Designing a minibinder against a Roadblock/LAMTOR2 domain

A tyrosine just beyond the end of a β-strand marks one side of our site on the target, a Roadblock/LAMTOR2 domain-containing protein from Pancrustacea. The site also takes in that strand, a helix and the loop between them.

Target sequence: MVEDMNKYLRKLLSKIDGLYCIIISDRDGVPILKVCSDDSPDKATRTSFLSTFGIATDQGGKLGLGKTKSIICMYENFQAIQMNKLPFVVTFVTSRDCNTGHVLALEAQLEPLLPVLRGVVGDT

Starting binder, 84 residues: MKGIRIIFIMESGRKLTIDAIKKDDETYFKNLNEDDSEWLTAEEFVEKLKENNGSTMSPESLKSIAKGLMGEDIDDLTIKIDLQ

Folding the sequences together gives this model.
Amino acid sequence: MVEDMNKYLRKLLSKIDGLYCIIISDRDGVPILKVCSDDSPDKATRTSFLSTFGIATDQGGKLGLGKTKSIICMYENFQAIQMNKLPFVVTFVTSRDCNTGHVLALEAQLEPLLPVLRGVVGDT
Amino acid sequence: MKGIRIIFIMESGRKLTIDAIKKDDETYFKNLNEDDSEWLTAEEFVEKLKENNGSTMSPESLKSIAKGLMGEDIDDLTIKIDLQ
Repeated sequence: MVEDMNKYLRKLLSKIDGLYCIIISDRDGVPILKVCSDDSPDKATRTSFLSTFGIATDQGGKLGLGKTKSIICMYENFQAIQMNKLPFVVTFVTSRDCNTGHVLALEAQLEPLLPVLRGVVGDT
Repeated sequence: MKGIRIIFIMESGRKLTIDAIKKDDETYFKNLNEDDSEWLTAEEFVEKLKENNGSTMSPESLKSIAKGLMGEDIDDLTIKIDLQ
């Protein structure tokens, strides 16, 4: 079951040039599923980095623009894109030039996985 | 100069794009949604967000987010932002 989910995530990974990682974590940044290509920067997948995105999403609701759905953070050599899909957080790590619109569109293809994953990691 | 670009995308589809830089142990912010915006301290930036958007963001929260995303461990990954 976990192997099947990882296989599915790797398939999604291959659809987009420059997509390095797909990470599904809890809101504290603890990884539940993680698939990465060989080109992935290891620093961007650390729990401390991922948890900061969760904090930023929670605080983004205070900007006066409504609830935050996603955050894109652009770095010199890569991008990190995080989506709030509570109880999960989905993080994508990409090359600097990766098309973020294509990555955001993967949300629809991840949605069917999330209920299955919720059943595996916990009840209630 | 170490900096990051942060894009908040709301459920409505609205977005806010912010550049954050670190200079002399201070963090400065620029609102890229606005033409000719200035580099502001966290306190000044939050005040403008409150004025323009009714923001309840605190300066401390904004600083904490920027510091966390820039972090020492990803120092080589920050973008270089040209200052005017």

The binder's first strand pairs with target Lys69 to Met74, and its second helix lies against target Thr52 to Gln59. Target residues are always marked as such; all others, and all mutations, belong to the binder. Each design is made from, and compared with, the best so far, called the template. Structures and outcomes alike are computed predictions, not laboratory measurements.

1. F8I/N53D/D73N changes Phe8 in the first strand, which touches target Gly60, Leu63 and Ile71; Asn53, against target Gly64 and Leu65; and Asp73, salt-bridged to target Arg46. With these mutations, predicted affinity falls. Ile8 reaches only target Ile71, Asp53 keeps only target Leu65, and the salt bridge is gone. Lost packing and lost charge pairing may both contribute.

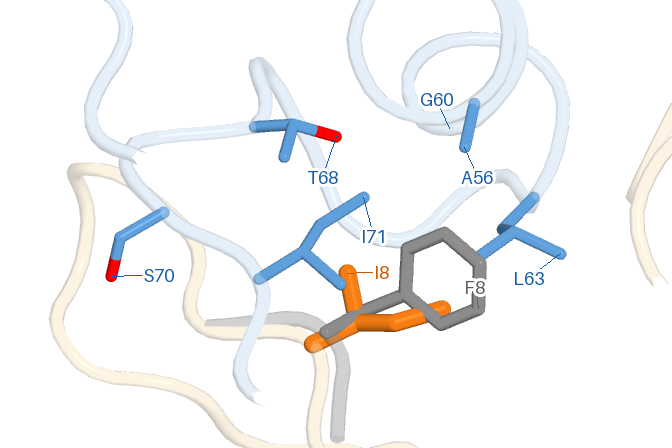
F8I, with the old side chain gray, the new one orange, and target residues including Gly60, Leu63 and Ile71 blue. In every panel, a dashed line is a polar contact in that particular model; some don't hold up in repeat predictions, and the text doesn't count them.

2. L77R/I79L replaces loop residue Leu77 and fourth-strand Ile79, both resting on target Tyr75. The binder is predicted to bind about as well as before. Neither new residue holds a steady contact, which suggests that this packing is dispensable.

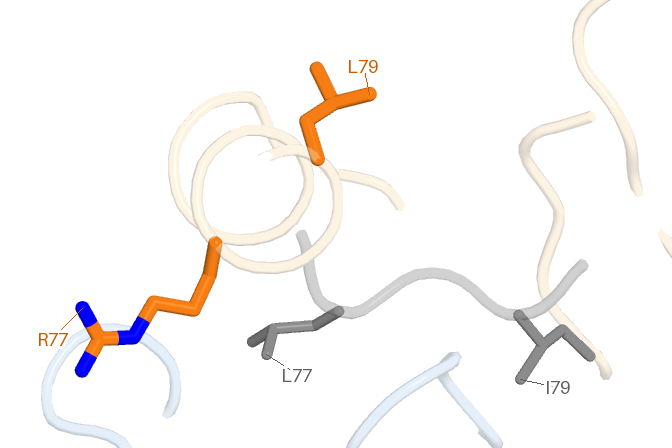
L77R/I79L, with the old binder laid onto the new pose and no target residue near enough to draw.

3. R5K/G68I/L69K alters Arg5, paired with target Met74, and two second-helix residues: Gly68, grazing target Thr52, and Leu69, against target Thr52, Phe53 and Cys73. Think of it as neutral for predicted binding. Lys5 keeps the backbone pairing, Ile68 reaches target Ile55, and Lys69 hydrogen-bonds to target Thr52 and Gln82, perhaps offsetting its lost contact with target Phe53.

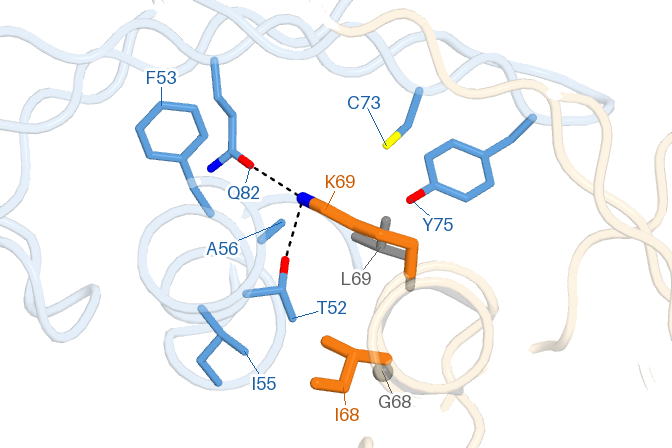
L69K and G68I near target Thr52, Phe53, Ile55 and Gln82.

4. E11Q/N53Y changes loop residue Glu11, beside target Lys67 and Lys69, and first-helix Asn53, on target Gly64 and Leu65. Its predicted affinity seems about the same as the template's. Both replacements keep those contacts, so the charge at position 11 appears unnecessary.

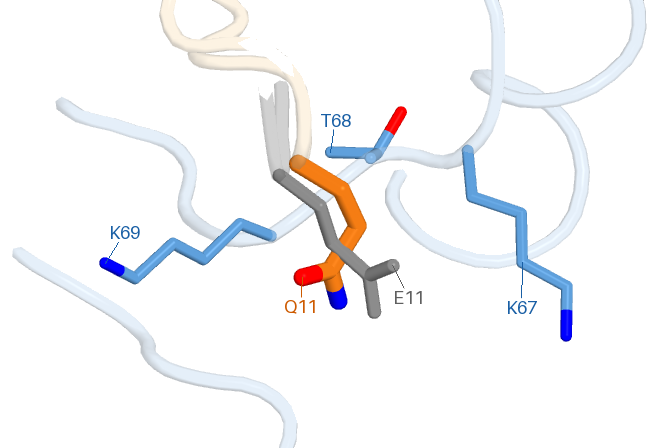
E11Q beside target Lys67, Thr68 and Lys69.

5. M57I/S61A/T78N changes loop residue Met57, against target Gln59, Lys62 and Leu63; second-helix Ser61, hydrogen-bonded to target Gln59; and Thr78, grazing target Glu76. In summary, it is a predicted improvement, and becomes the template. Ile57 still covers target Gln59 and Leu63, Ala61 touches target Gln59 without the hydrogen bond, and Asn78 makes a backbone bond with target Glu76. Isoleucine's rigidity or alanine's preference for helices may help, but no mutation is isolated.

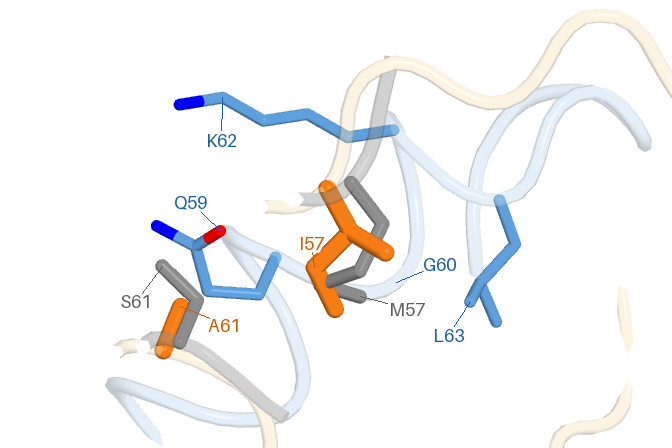
M57I and S61A near target Gln59, Lys62 and Leu63.

6. R5L/E11Q/L69F revisits Arg5, paired with target Met74; Glu11, bonded to target Lys67; and Leu69, on target Thr52, Phe53 and Cys73. With these mutations, computed affinity stays about where it was. Phe69 adds target Ala56 without evident benefit. Positions 5 and 11 bond through their backbones, which probably explains their tolerance.

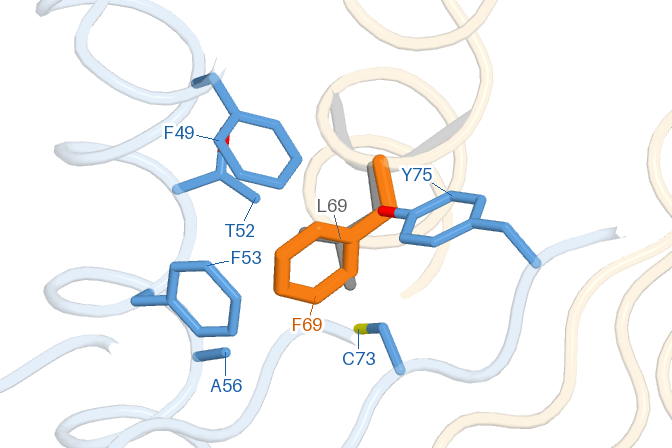
L69F among target Thr52, Phe53, Ala56 and Cys73.

7. I9L/S55A changes first-strand Ile9, lying on target Ser70 and Ile72, and loop residue Ser55, hydrogen-bonded to the backbone of target Lys62. Binding is expected to be much the same. Leu9 keeps the strand pairing and reaches target Leu104. Ala55 stays against target Leu63 without the hydrogen bond, so the hydroxyl seems optional.

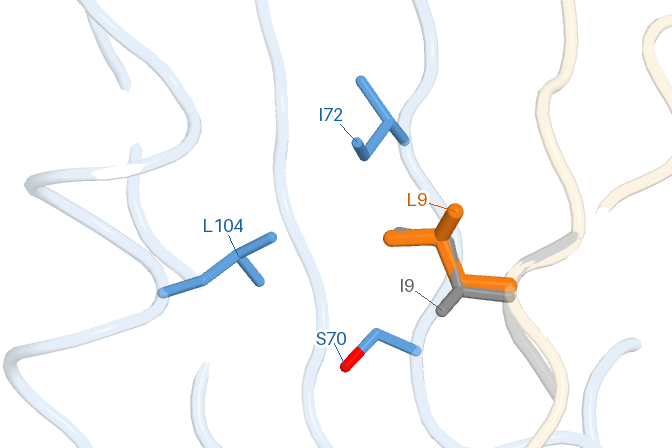
I9L with target Ser70, Ile72 and Leu104.

8. L16K/S55N/G68A replaces second-strand Leu16, on target Leu63 and Leu65; Ser55, against target Lys62 and Leu63; and Gly68, brushing target Phe49 and Thr52. Think of it as a large downgrade to predicted binding. Ala68 gains packing, but Lys16 and Asn55 both lose target Leu63, and the serine's hydrogen bond disappears. A charge beside the target's leucines, or crowding at position 55, could be responsible.

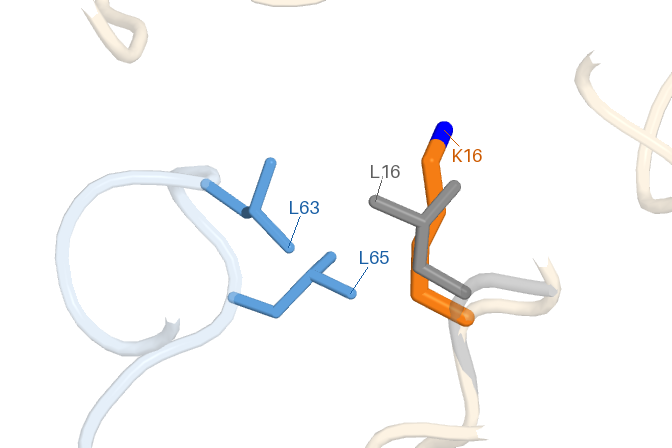
L16K beside target Leu63 and Leu65.

9. I57V/G68T/D73R alters Ile57, on target Gln59 and Leu63; Gly68, close to target Thr52; and Asp73, paired with target Arg46. Its predicted affinity appears lower than the template's. Val57 trades its packing partners for target Lys62, Thr68 meets target Thr52, and Arg73 only grazes target Ser48. The shorter side chain at 57 and the reversed charge at 73 are both plausible causes.

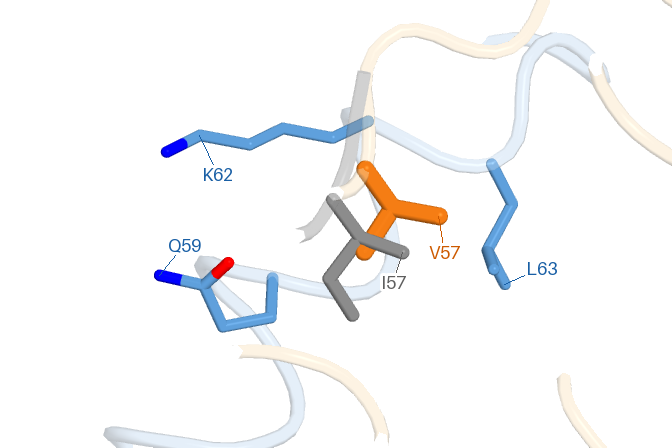
I57V with target Gln59, Lys62 and Leu63.

10. I4R/R14P/N78S changes first-strand Ile4, on target Tyr75; second-strand Arg14, just reaching target Leu65; and Asn78, backbone-bonded to target Glu76. In summary, it is a large predicted setback. These contacts all persist and so explain little, although Met10 loses target Lys67. Proline lacks a backbone NH and may disturb the binder's own sheet.

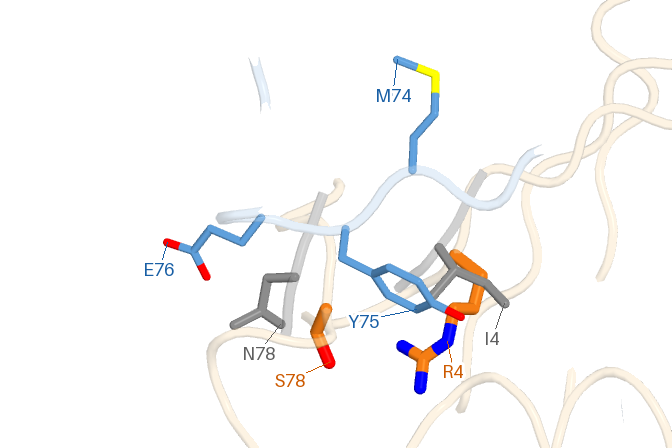
I4R and N78S near target Met74, Tyr75 and Glu76.

11. L16I/A61H/D75W changes Leu16, on target Leu63 and Leu65; Ala61, on target Gln59; and loop residue Asp75, which has no steady partner. With these mutations, modelled affinity hardly moves. His61 hydrogen-bonds to target Gln59, and Trp75 finds no lasting contact. Ile16 gives up target Leu63, a loss that seems tolerable here.

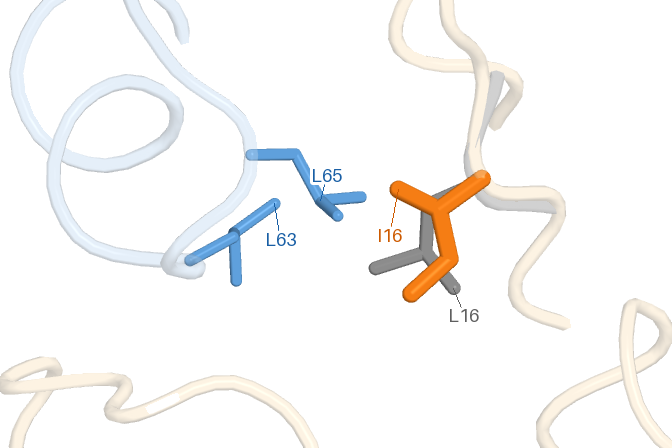
L16I beside target Leu63 and Leu65.

12. E11S/N78V replaces loop residues backbone-bonded to target Lys67 and Glu76, respectively. The binder is predicted to hold the target about equally well. Ser11 keeps its bond but no longer lies against the target lysines, and Val78 loses its bond. This argues against the bond at 78 alone explaining design 5.

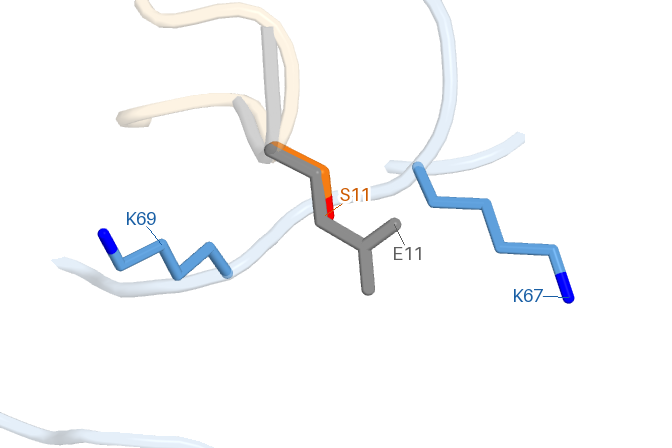
E11S with target Lys67 and Lys69.

13. I6E/N78D changes first-strand Ile6, against target Cys73, and Asn78, bonded to target Glu76. Think of it as a downgrade to predicted binding. Both acids make only glancing contact. Since design 12 tolerates losing the bond at 78, the likelier cause is a charge replacing hydrophobic packing at position 6.

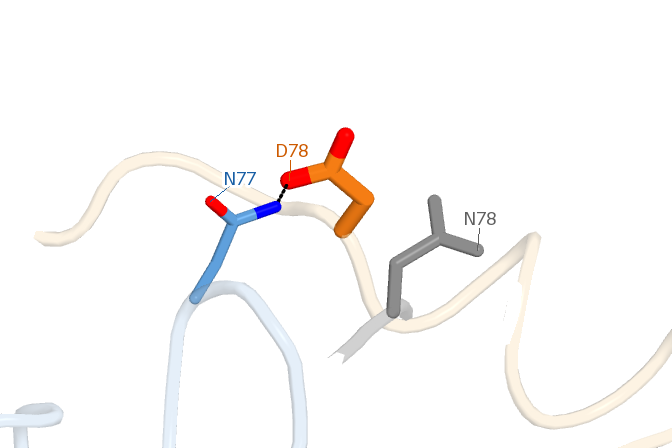
N78D near target Asn77, with the old binder laid onto the new pose.

14. F8E/I57Y/L77F replaces Phe8, nestled among target Ala56, Gly60, Leu63 and Ile71; Ile57, on target Gln59 and Leu63; and Leu77, on target Tyr75 and Phe78. Its computed affinity comes out far below the template's. Glu8 turns to target Thr68, Tyr57 loses target Gln59 and a backbone bond to target Lys62, and Leu16 leaves the target leucines. Phe77 keeps its packing, so the damage probably centres on the hydrophobic cluster around target Leu63.

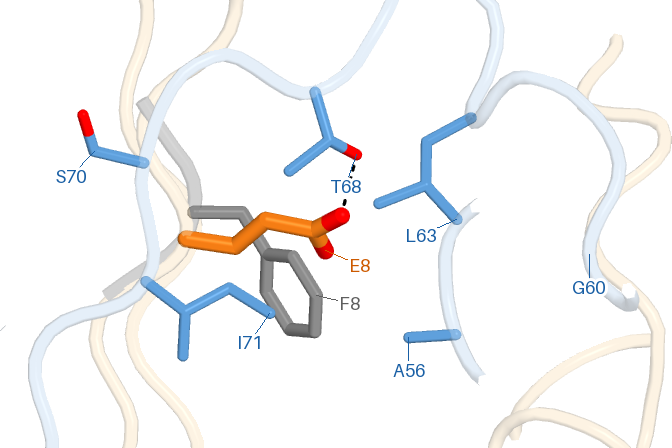
F8E among target Ala56, Gly60, Leu63, Thr68 and Ile71.

15. L16V/I65Y changes Leu16, on target Leu63 and Leu65, and second-helix Ile65, on target Ala56 and Gln59. In summary, it is a severe predicted setback. Val16 loses target Leu63, as Ile16 does harmlessly in design 11. Tyr65 keeps its partners, but Phe8 loses target Ala56 and Gly60, suggesting that the added ring crowds the interface.

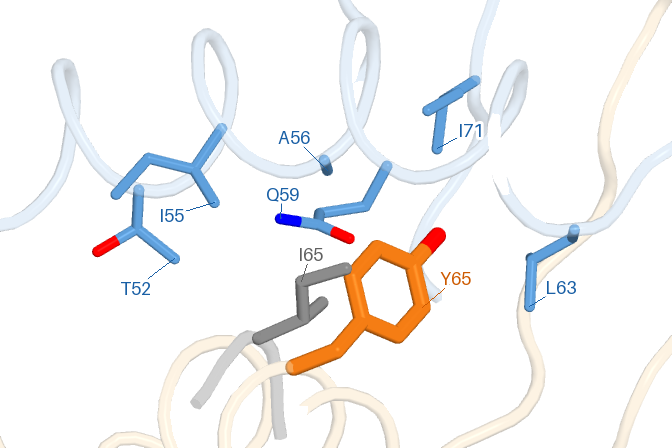
I65Y near target Ala56, Gln59, Leu63 and Ile71.

16. S55A/L69F/I74F alters Ser55, bonded to target Lys62; Leu69, on target Thr52, Phe53 and Cys73; and loop residue Ile74, on target Phe49. Expected binding is essentially unchanged. Ala55 again drops the hydrogen bond, Phe69 adds target Phe49 and Ala56, and Phe74 adds target Lys43. The surface around these rings apparently accepts bulk without rewarding it.

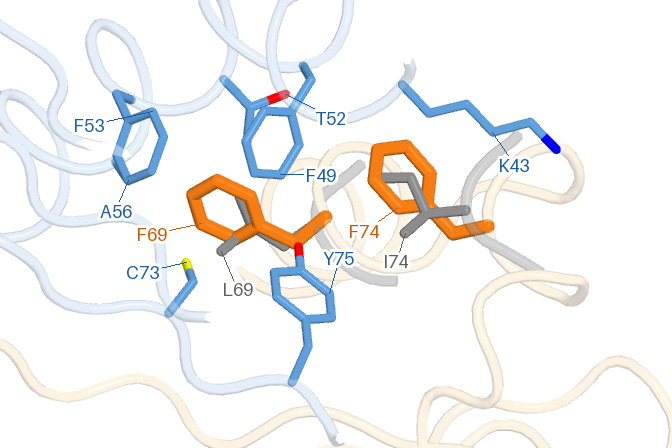
L69F and I74F near target Lys43, Phe49, Phe53 and Ala56.

17. E11N/I65K changes Glu11, beside target Lys67 and Lys69, and Ile65, on target Ala56 and Gln59. With these mutations, predicted affinity falls sharply. Asn11 keeps only its backbone bond, like the tolerated Ser11. Lys65 adds target Ile55, but Phe8 loses target Ala56, while Ile57 and Ala61 lose target Gln59. A long, charged residue at 65 probably unsettles its neighbours.

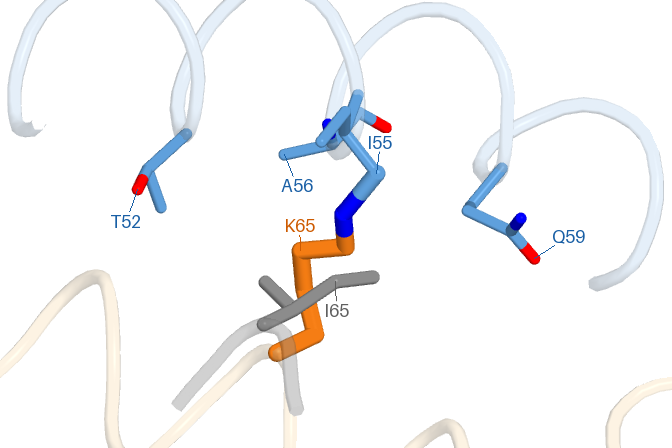
I65K with target Thr52, Ile55, Ala56 and Gln59.

18. L77D/I79L changes Leu77, on target Tyr75 and Phe78, and Ile79, on target Tyr75. Its predicted affinity is higher, and it becomes the template. Asp77 keeps target Phe78 and gains a backbone bond with target Glu76, Leu79 stays on target Tyr75, and Leu69 now reaches target Phe49. Aspartate may favor a better-fitting loop shape. Design 2, also carrying I79L, hints that position 77 makes the difference, though its template differs.

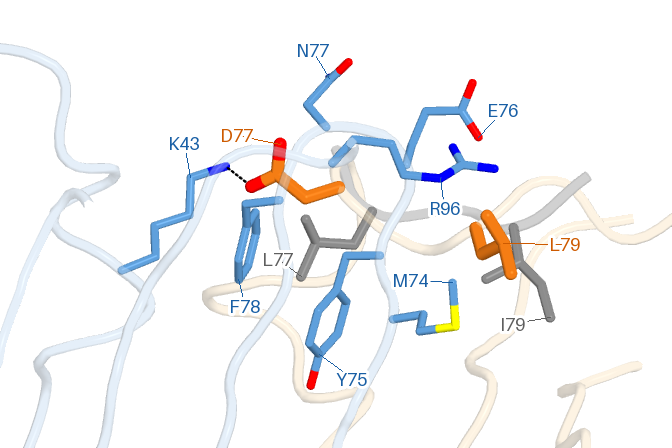
L77D/I79L near target Lys43, Tyr75, Glu76, Phe78 and Arg96.

19. I9F/S55E/D76Y replaces Ile9, on target Ser70 and Ile72; Ser55, against target Lys62 and Leu63; and loop residue Asp76, salt-bridged to target Lys43. Think of it as a large downgrade to predicted binding. Phe9 keeps the strand pairing but no longer rests on target Ser70, Glu55 merely brushes target Lys62, and Tyr76 moves to target Ser48. The salt bridges from both 73 and 76 vanish. Lost charge pairing and a poor fit at 55 may share the blame.

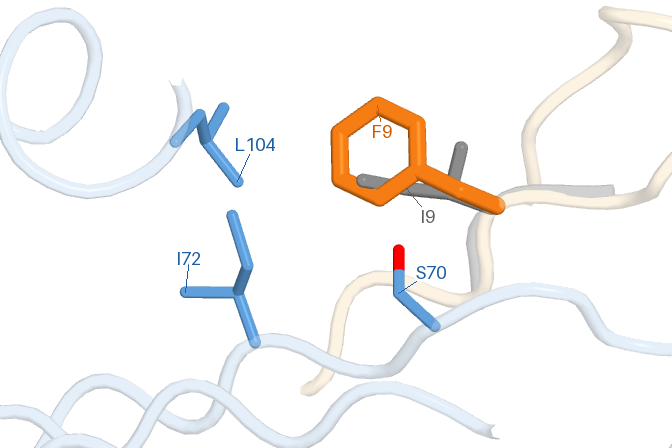
I9F with target Ser70, Ile72 and Leu104.

The best overall is design 18, which carries M57I/S61A/L77D/T78N/I79L. It is predicted to bind better than the starting binder, and its interface is modelled with confidence.

Final sequence: MKGIRIIFIMESGRKLTIDAIKKDDETYFKNLNEDDSEWLTAEEFVEKLKENNGSTISPEALKSIAKGLMGEDIDDDNLKIDLQ

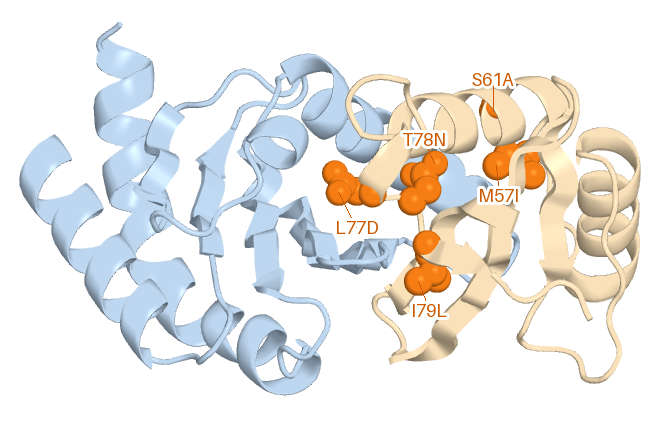
The final complex, with the target pale blue, the binder pale orange, and side chains that differ from the start as orange spheres.

What does this target want? Because mutations come in groups, preferences at single positions are inferences. The predictions favor a binder strand paired along target Lys69 to Met74, with hydrophobic side chains at 6 and 9 and phenylalanine at 8. Beside Phe8 they favor isoleucine at 57 and 65, covering target Ala56, Gln59 and Leu63, with leucine or isoleucine at 16 and a small serine or alanine at 55. Near target Tyr75 they favor an acidic loop: Asp73 and Asp76 pair with target Arg46 and Lys43, and Asp77 bonds to the backbone of target Glu76.

Positions 5, 11 and 69 accept varied side chains, and extra bulk at 69 and 74 brings no predicted gain. The predictions disfavor charge at 6, 8, 16 or 65, tyrosine at 57 or 65, larger residues at 55, proline in the second strand, and loss of the loop's salt bridges.